The starting design was a nanobody directed at TusB, a subunit of a sulfurtransferase complex from Nitrincola. It lay against the target using its three CDR loops and a little of its framework.

Target sequence: MTTLHTLNQAPSNVNLMQSCVGSLQPDDTLLLIEDGVYWLLNTHRAKLPAALKIKALRLDAQARGLTPLVSEVDLIEMDEFINLSVLHNKIVSWF

Starting nanobody: DVQLVESGGGLVQPGGSLRLSCAASESILGGEIMAWYRQGPGEQRELVAVITTPRTIWYADSVKGRFTISRDNAKNMVYLLMSNLRPEDTAVYYCNRLNGGPWGQGTQVTVSS

Backbone model:
Amino acid sequence: MTTLHTLNQAPSNVNLMQSCVGSLQPDDTLLLIEDGVYWLLNTHRAKLPAALKIKALRLDAQARGLTPLVSEVDLIEMDEFINLSVLHNKIVSWF
Amino acid sequence: DVQLVESGGGLVQPGGSLRLSCAASESILGGEIMAWYRQGPGEQRELVAVITTPRTIWYADSVKGRFTISRDNAKNMVYLLMSNLRPEDTAVYYCNRLNGGPWGQGTQVTVSS
């Protein structure tokens, strides 16, 4: 059983991310949405496990001016989000 | 367990409009990813629209430009405004969390001349 985790809060809520990371299983995916996309900035990303499979919505990163500051391979479109939701057994929203 | 109750379906002529409502039994909509699905006669249930925030929305190609999903977290409501309805939109419409369950009874939409 695999879980797609979504997280929507900025790094100011460290406890939410710590709880999320603590619950991840192998083959789970973390998708950052809304203000959660700020976690991809280098200073914040460095606080997370290096091997973590992490993605973010491009629309949310664009809306916050982050696109030039984060890795392109980590950004996905809404269509890919929907595809991930089908590929995982369940979704857990962290907010 | 949260219960979701769909309403607002009915019989409408092609080109018509309907607004579907989804009422949640408790305040779960603040951070949940909500969706509308539909199931036509003899068909599998298919995803129609997804909303995370008012600015972050997905639509299936078959309804893009005609349907609008929205949410009102203060009222624990999700809506689907359907415009320019076609006979192929005939289905039972369900709301749920994306990849969630269990399912409500749905609301029937019938588009017929």
């Amino acid at each position: 059983m695999t879980t797609l985790h979504t997280l929507n809060q900025a790094p100011s809520n460290v406890n939410l991310m710590q709880s999320c990371v603590g619950s991840l299983q192998p083959d789970d995916t973390l998708l950052l949405i809304e203000d959660g996309v700020y976690w991809l900035l280098n200073t914040h990303r460095a606080k997370l496990p290096a091997a973590l499979k992490i993605k973010a919505l491009r629309l949310d990163a664009q809306a916050r001016g982050l696109t030039p500051l984060v890795s392109e391979v980590d950004l996905i479109e809404m269509d890919e989000f929907i595809n991930l939701s089908v590929l995982h057994n369940k979704i857990v929203s962290w907010f | 367990d949260v219960q979701l109750v769909e309403s607002g379906g009915g019989l409408v002529q092609p080109g018509g409009s309907l607004r579907l409502s989804c009422a949640a039994s408790e305040s779960i909509l603040g951070g949940e990813i909500m969706a509308w699905y539909r199931q036509g006669p003899g068909e599998q249930r298919e995803l129609v629209a997804v909303i995370t925030t008012p600015r972050t929305i997905w639509y299936a190609d078959s309804v893009k430009g005609r349907f609008t999903i929205s949410r009102d977290n203060a009222k624990n409501m999700v809506y689907l405004l359907m415009s320019n309805l076609r006979p192929e939109d005939t289905a039972v419409y369900y709301c749920n969390r994306l990849n969630g369950g269990p399912w409500g009874q749905g609301t029937q939409v019938t588009v017929s001349s």

All structures and binding outcomes here were computed, and no affinity measurement backs them. Residues are numbered sequentially along each chain, not by an antibody scheme.

Much of the interface was hydrophobic. The nanobody's L47 (framework), V50 and W58 (CDR2) gathered around I82 on a target helix, and W58 also met M78 and hydrogen-bonded to D79. In CDR1, I33 rested against the target's T6 and F81. In CDR3, L98 covered the target's F81, S85 and I91, while N99 hydrogen-bonded to the S85 backbone. Elsewhere in CDR2, T53 lay against the target's E34, T56 hydrogen-bonded to its D60, and R55 sat near its similarly charged R64.

A script chose the mutations. Each mutant was built on, and compared with, the best design so far, called the template.

## Mutant 1: I28T

With I28T in CDR1, predicted binding was improved. Neither isoleucine nor threonine made lasting contact with the target, so the contacts do not explain the gain. A smaller, more polar side chain may simply suit this part of the loop. T28 was carried forward in the template.

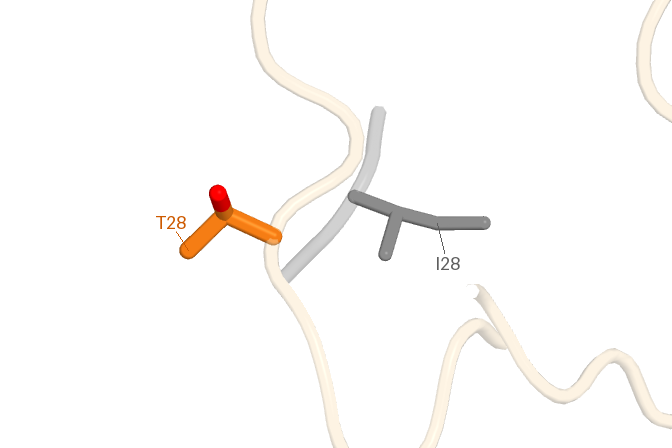
I28T, with no target residue near enough to draw; close-ups show old side chains in gray, new ones in orange and any target residues in blue. Dashes in these pictures mark polar contacts in a single prediction; the description keeps to bonds found in a majority of the models.

## Mutant 2: G31S/I33N/R55I

G31S/I33N/R55I was predicted to be strongly deleterious, and the mutant could not be placed reliably on the target. In the template, G31 of CDR1 grazed the target's S93 and F95, and R55 of CDR2 brushed L59. The nanobody's I33 had the most substantial role, against T6 and F81, and a polar asparagine would be a poor partner for that aromatic ring. With three simultaneous mutations, however, the cause remained uncertain. The template was kept.

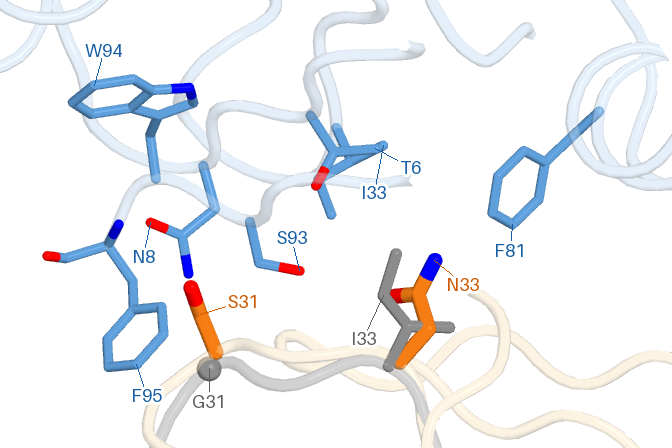
I33N and G31S overlaid on the template's pose, near the target's T6, F81, S93 and F95.

## Mutant 3: T53N

The CDR2 mutation T53N left predicted binding essentially unchanged. Threonine had rested against the target's E34, whereas asparagine made a backbone hydrogen bond with N8. Its neighbors took over at E34: T52 hydrogen-bonded to it and P54 lay against it, while T52 also met the target's I33. The loop seems to have traded one set of contacts for another of similar worth, and the mutation was not adopted.

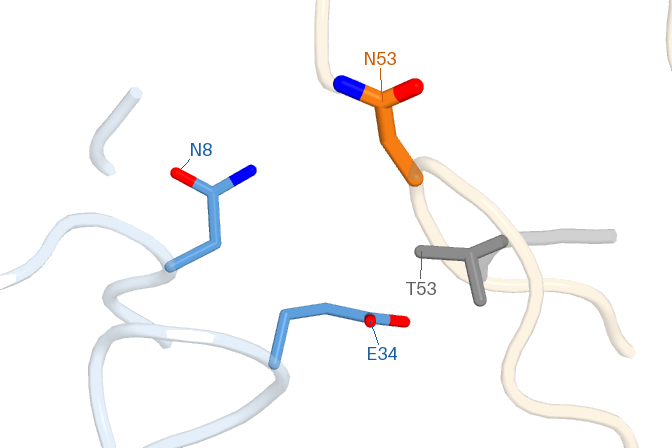
T53N beside the target's N8 and E34.

## Mutant 4: G30S/T52V/T53N

The modelled interface improved with G30S/T52V/T53N. This time N53 hydrogen-bonded to the target's E34, a natural pairing of an amide donor with a carboxylate. V52, like the threonine before it, only skimmed the target's I33, E34 and F81, and position 30 in CDR1 kept its faint contact with F95.

Since T53N alone had been neutral, the gain probably depended on its companions. Valine has the shape of threonine but no hydroxyl, so it could not bond to E34 as T52 had in mutant 3, perhaps leaving that partner to N53. A contribution from S30 could not be excluded. All three mutations entered the template.

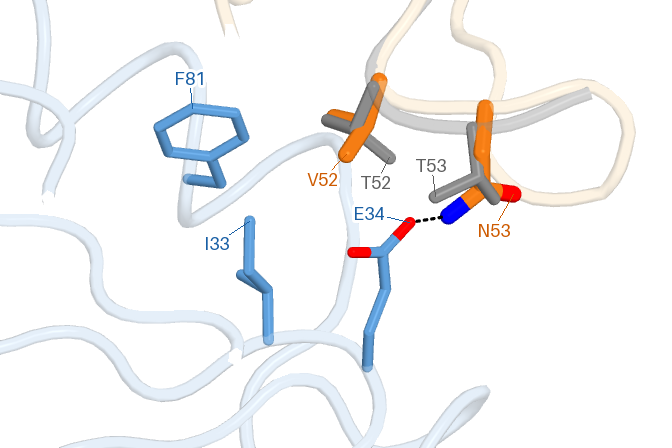
T52V and T53N with the target's I33, E34 and F81.

## Mutant 5: E32Q/R55P

E32Q/R55P was predicted to be beneficial. In CDR1, E32 had pressed against the target's F95, and the uncharged Q32 touched S93 and F95 only lightly. In CDR2, proline kept arginine's marginal contact with L59. The gains appeared nearby: V52 settled against the target's E34, and T56 made the hydrogen bond to D60 that had been seen in the starting design but was missing from the template.

Proline restricts the backbone and may have steadied CDR2, and it removed a positive charge that had originally sat near the target's R64. The two mutations were not tested separately, so neither could claim the credit. Both were carried forward.

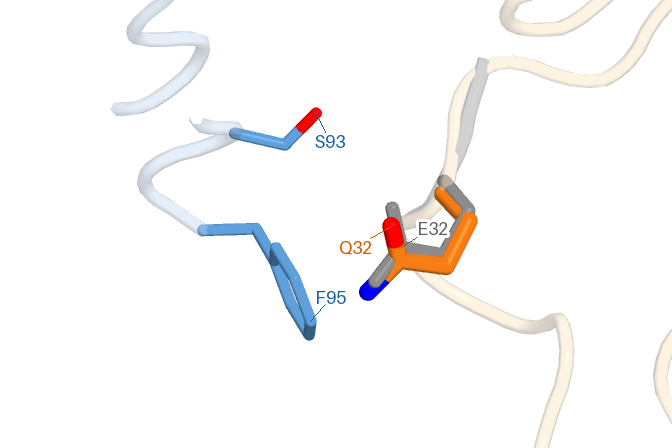
E32Q next to the target's S93 and F95.

## Mutant 6: S30R/G31S

Predicted binding was sharply reduced by S30R/G31S in CDR1. R30 lost serine's light touch on the target's F95, while S31 leaned on that ring more fully than glycine had. The nanobody's I33 gained contact with the target's own I33, but over in CDR2, T56 came away from L59. A change that far from the mutations suggests that the nanobody had shifted slightly in its seat. The template was retained.

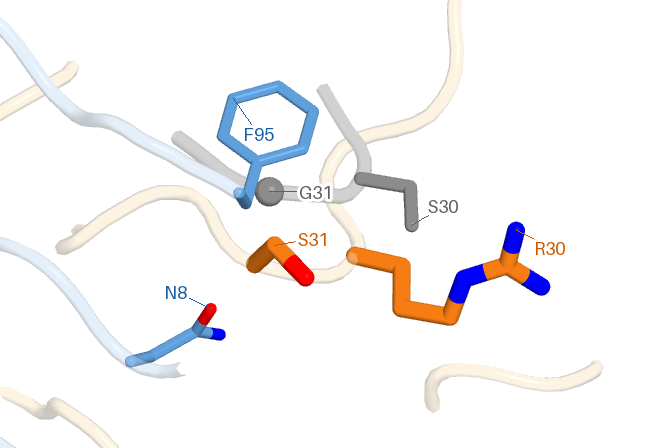
S30R and G31S near the target's N8 and F95.

## Mutant 7: G31D/I57T/L98Q

The modelled interface deteriorated badly with G31D/I57T/L98Q, and no dependable pose emerged. L98 in CDR3 had covered the target's F81, S85 and I91, a largely nonpolar patch where glutamine would struggle to satisfy its amide. G31D put a charge in CDR1 near F95, while I57 in CDR2 had only brushed M78. Losing the leucine was a plausible cause, though not an isolated one, and none of the mutations was kept.

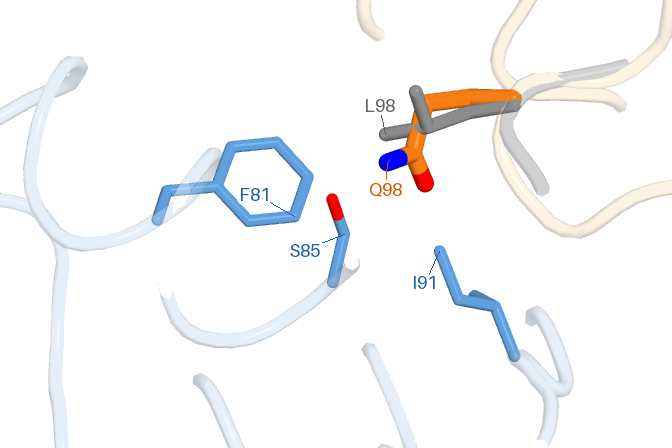
L98Q superimposed on the template's pose, with the target's F81, S85 and I91.

## Mutant 8: S30G/G31S

S30G/G31S greatly reduced predicted binding. Back to glycine, position 30 had no persistent contact with the target. S31 lay against the target's F95 and hydrogen-bonded to N8, yet T56 again lost its hold on L59. The new hydrogen bond evidently did not make up for what was disturbed. This mutant shared G31S with mutant 6 but differed at position 30, which cast suspicion on S31. The template stood.

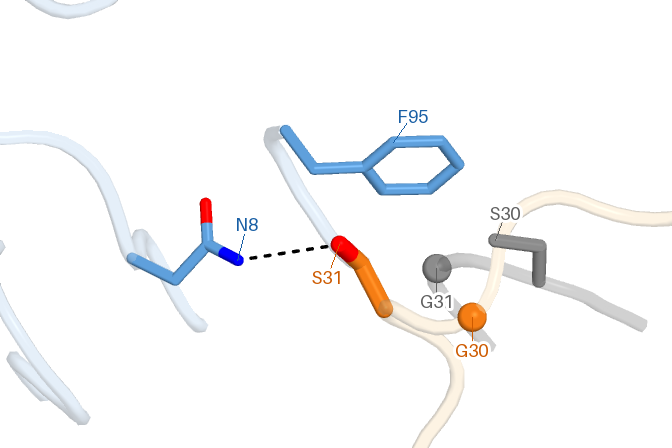
S30G and G31S with the target's N8 and F95.

## Mutant 9: V50W/N99L

For V50W/N99L, the predicted effect was severely deleterious, with no trustworthy placement on the target. V50 in CDR2 had fitted against the target's I82 alongside L47 and W58, probably leaving little room for a tryptophan. N99 in CDR3 had hydrogen-bonded to the backbone of S85 and H88 and rested on I91. Leucine is similar in size, but its side chain cannot make those bonds. Either mutation could have been responsible, and both were discarded.

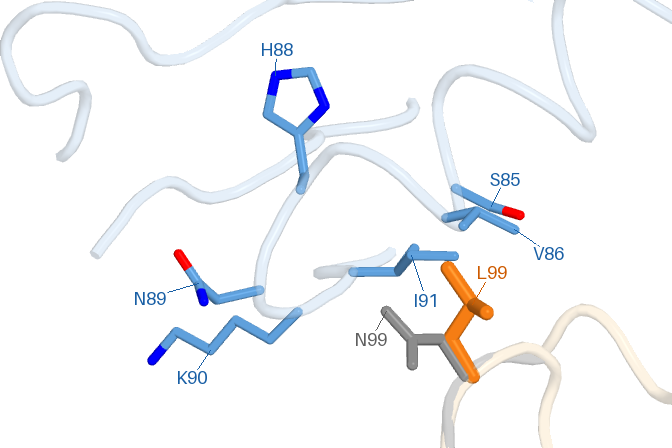
N99L laid over the template's pose, beside the target's S85, H88 and I91.

## Mutant 10: G31L/V50G/N53Y

Predicted binding fell steeply with G31L/V50G/N53Y, and the model found no convincing pose. V50G removed a side chain from the cluster around the target's I82. N53Y replaced the amide bonded to E34 with a much larger ring, and G31L added bulk near S93 and F95. A cavity in one place and crowding in others could account for the result. The template was unchanged.

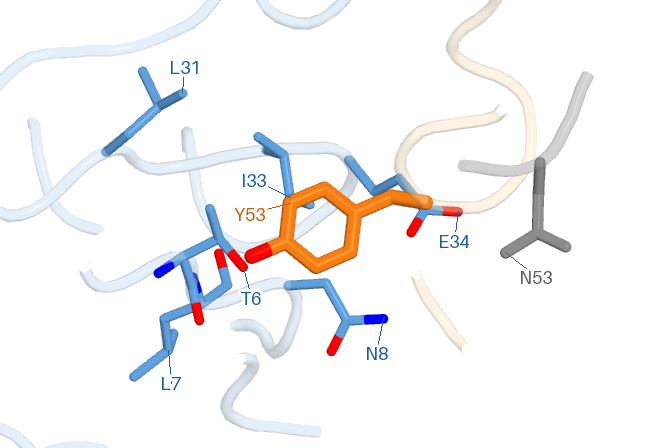
N53Y overlaid on the template's pose, near the target's N8, I33 and E34.

## Mutant 11: S30D/I33K/P55G

S30D/I33K/P55G made the modelled interface deteriorate markedly, leaving the binding mode unresolved. Lysine brought a charge to the spot where the nanobody's I33 had met the target's T6 and F81, and burying it there would be costly. S30 and P55 had only skimmed F95 and L59 respectively, although exchanging proline for glycine may also have loosened CDR2. The mutant was set aside.

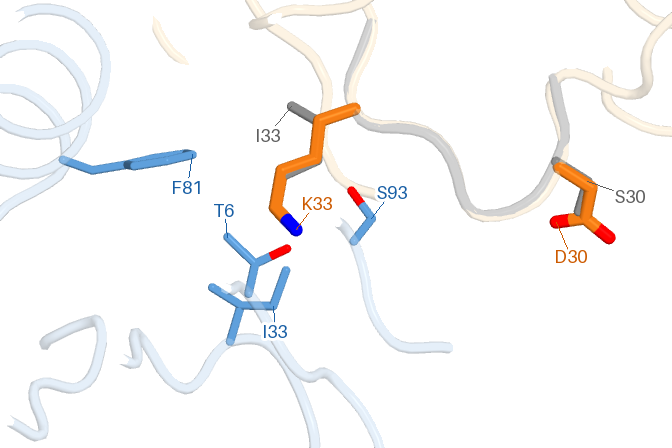
I33K and S30D superimposed on the template's pose, with the target's T6, I33, F81 and S93.

## Mutant 12: G31K/N99V

The pair G31K/N99V was predicted to be highly deleterious, and its position on the target was uncertain. Valine, like leucine earlier, could not reproduce the hydrogen bonds from N99 to the target's backbone at S85 and H88. Lysine put a long, charged side chain where G31 had grazed S93 and F95. The two effects could not be separated, and the template was kept.

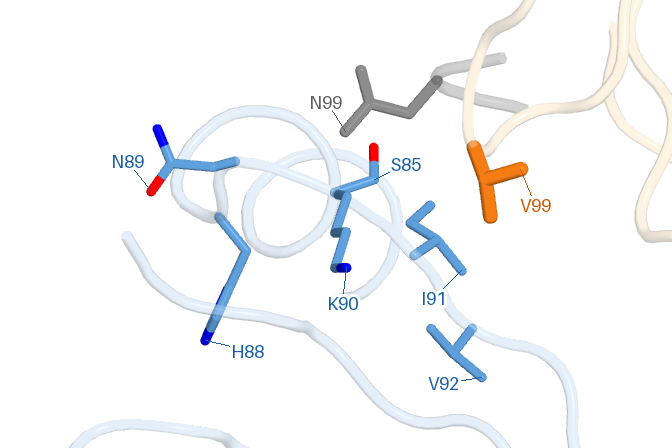
N99V laid over the template's pose, near the target's S85, H88 and I91.

## Mutant 13: V52R/N53R/T56N

With V52R/N53R/T56N in CDR2, predicted binding was much reduced and no reliable complex formed in the model. Arginines might look attractive near the target's acidic E34. However, V52 had nestled against the target's I33 and E34, and N53 already bonded to E34, so two long side chains may not have fitted. T56N also gave up a threonine that touched L59 and M78 while hydrogen-bonding to D60. None was adopted.

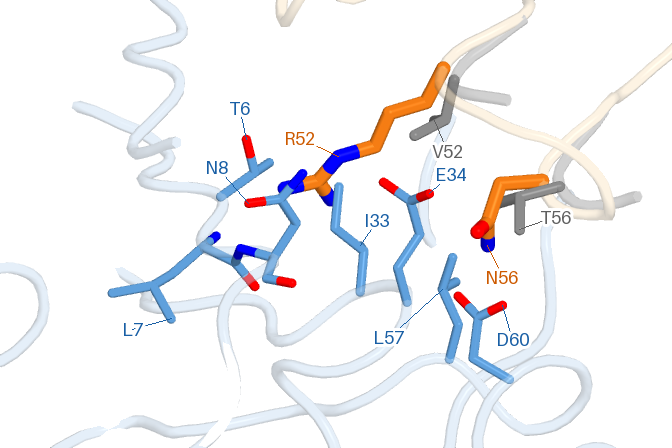
V52R and T56N overlaid on the template's pose, with the target's I33, E34 and D60.

## Mutant 14: G31S

On its own, G31S was predicted to be strongly deleterious. As in mutant 6, serine lay against the target's F95, the nanobody's I33 reached the target's I33, and T56 lost contact with L59. This single mutation was therefore enough to produce a large loss like those of mutants 2, 6 and 8. Glycine may allow a backbone shape or a close approach that even a small side chain disturbs. G31 stayed in the template.

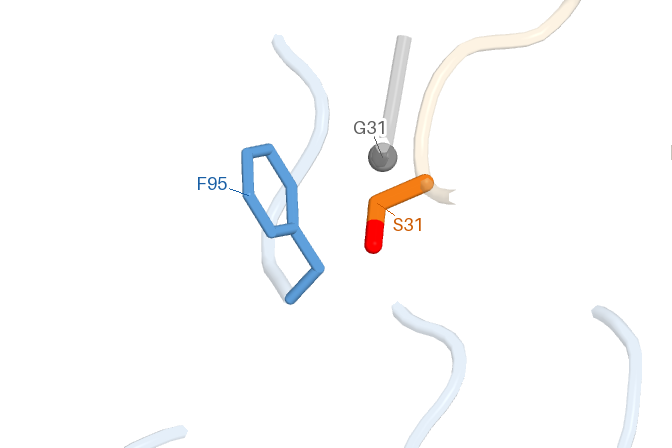
G31S against the target's F95.

## Mutant 15: G31I/Q32W/T56W

The modelled interface deteriorated severely with G31I/Q32W/T56W, which yielded no credible pose. Two bulky residues replaced CDR1 positions that had only brushed the target's S93 and F95, one of them the sensitive glycine. In CDR2, tryptophan was probably too large to sit against L59 and M78 while preserving threonine's bond to D60. The template was retained.

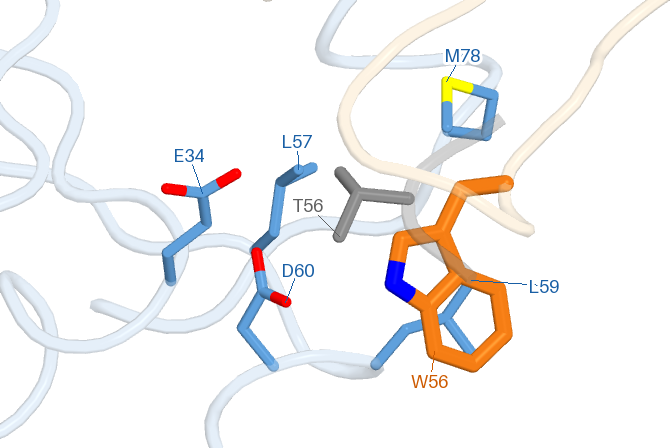
T56W among the target's E34, L57, L59, D60 and M78.

## Mutant 16: W58K/L98Q

W58K/L98Q drastically reduced predicted binding, and the model could not settle on a pose. W58 in CDR2 had spread across the target's M78, D79 and I82 and hydrogen-bonded to D79. Lysine could in principle pair with that aspartate, but it lacks the broad nonpolar face of the indole. L98Q simultaneously put a polar group against F81 and I91. The combined loss of hydrophobic packing was the likely cause, and neither mutation was kept.

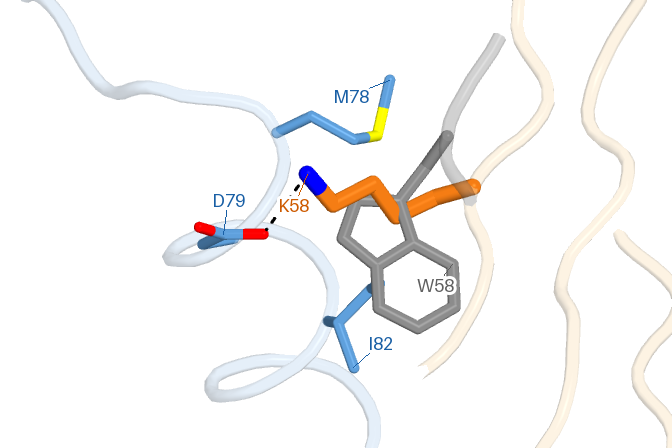
W58K with the target's M78, D79 and I82.

## The final design

The best design was mutant 5, which carried I28T/G30S/E32Q/T52V/T53N/R55P. Its predicted binding was greatly improved over the start, and its interface was modelled with confidence.

Final nanobody: DVQLVESGGGLVQPGGSLRLSCAASESTLSGQIMAWYRQGPGEQRELVAVIVNPPTIWYADSVKGRFTISRDNAKNMVYLLMSNLRPEDTAVYYCNRLNGGPWGQGTQVTVSS

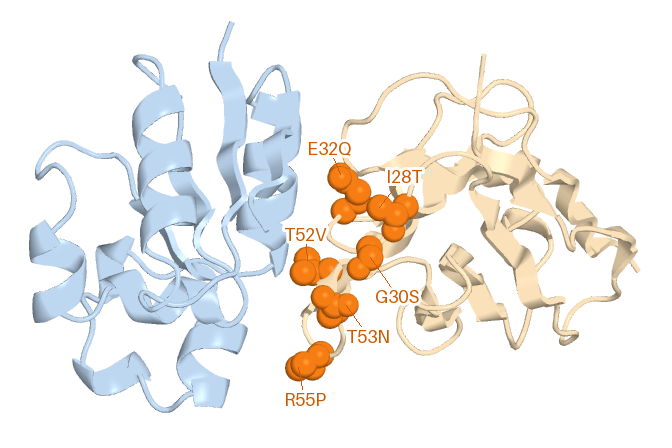
The whole final complex, with the target in pale blue, the nanobody in pale orange and side chains that differ from the start as orange spheres.

The predictions favored preserving the hydrophobic core of the interface: the nanobody's L47, V50 and W58 around the target's I82, and its I33 and L98 against F81. Around that core they favored compact polar side chains, with N53 bonding to the target's E34, T56 to D60, and N99 to the backbone of S85 and H88. The gains came from modest changes at or beyond the rim, including V52 and P55 in CDR2, although only I28T was shown to help on its own.

The clearest thing to avoid was replacing G31, where even serine was predicted to be deleterious despite adding contacts. The predictions also disfavored polar or charged residues at nanobody positions 33, 58 and 98, large size changes at 50, bulky residues at 52, 53 and 56, and nonpolar ones at 99. Those warnings are less certain, because each came from mutants with several mutations.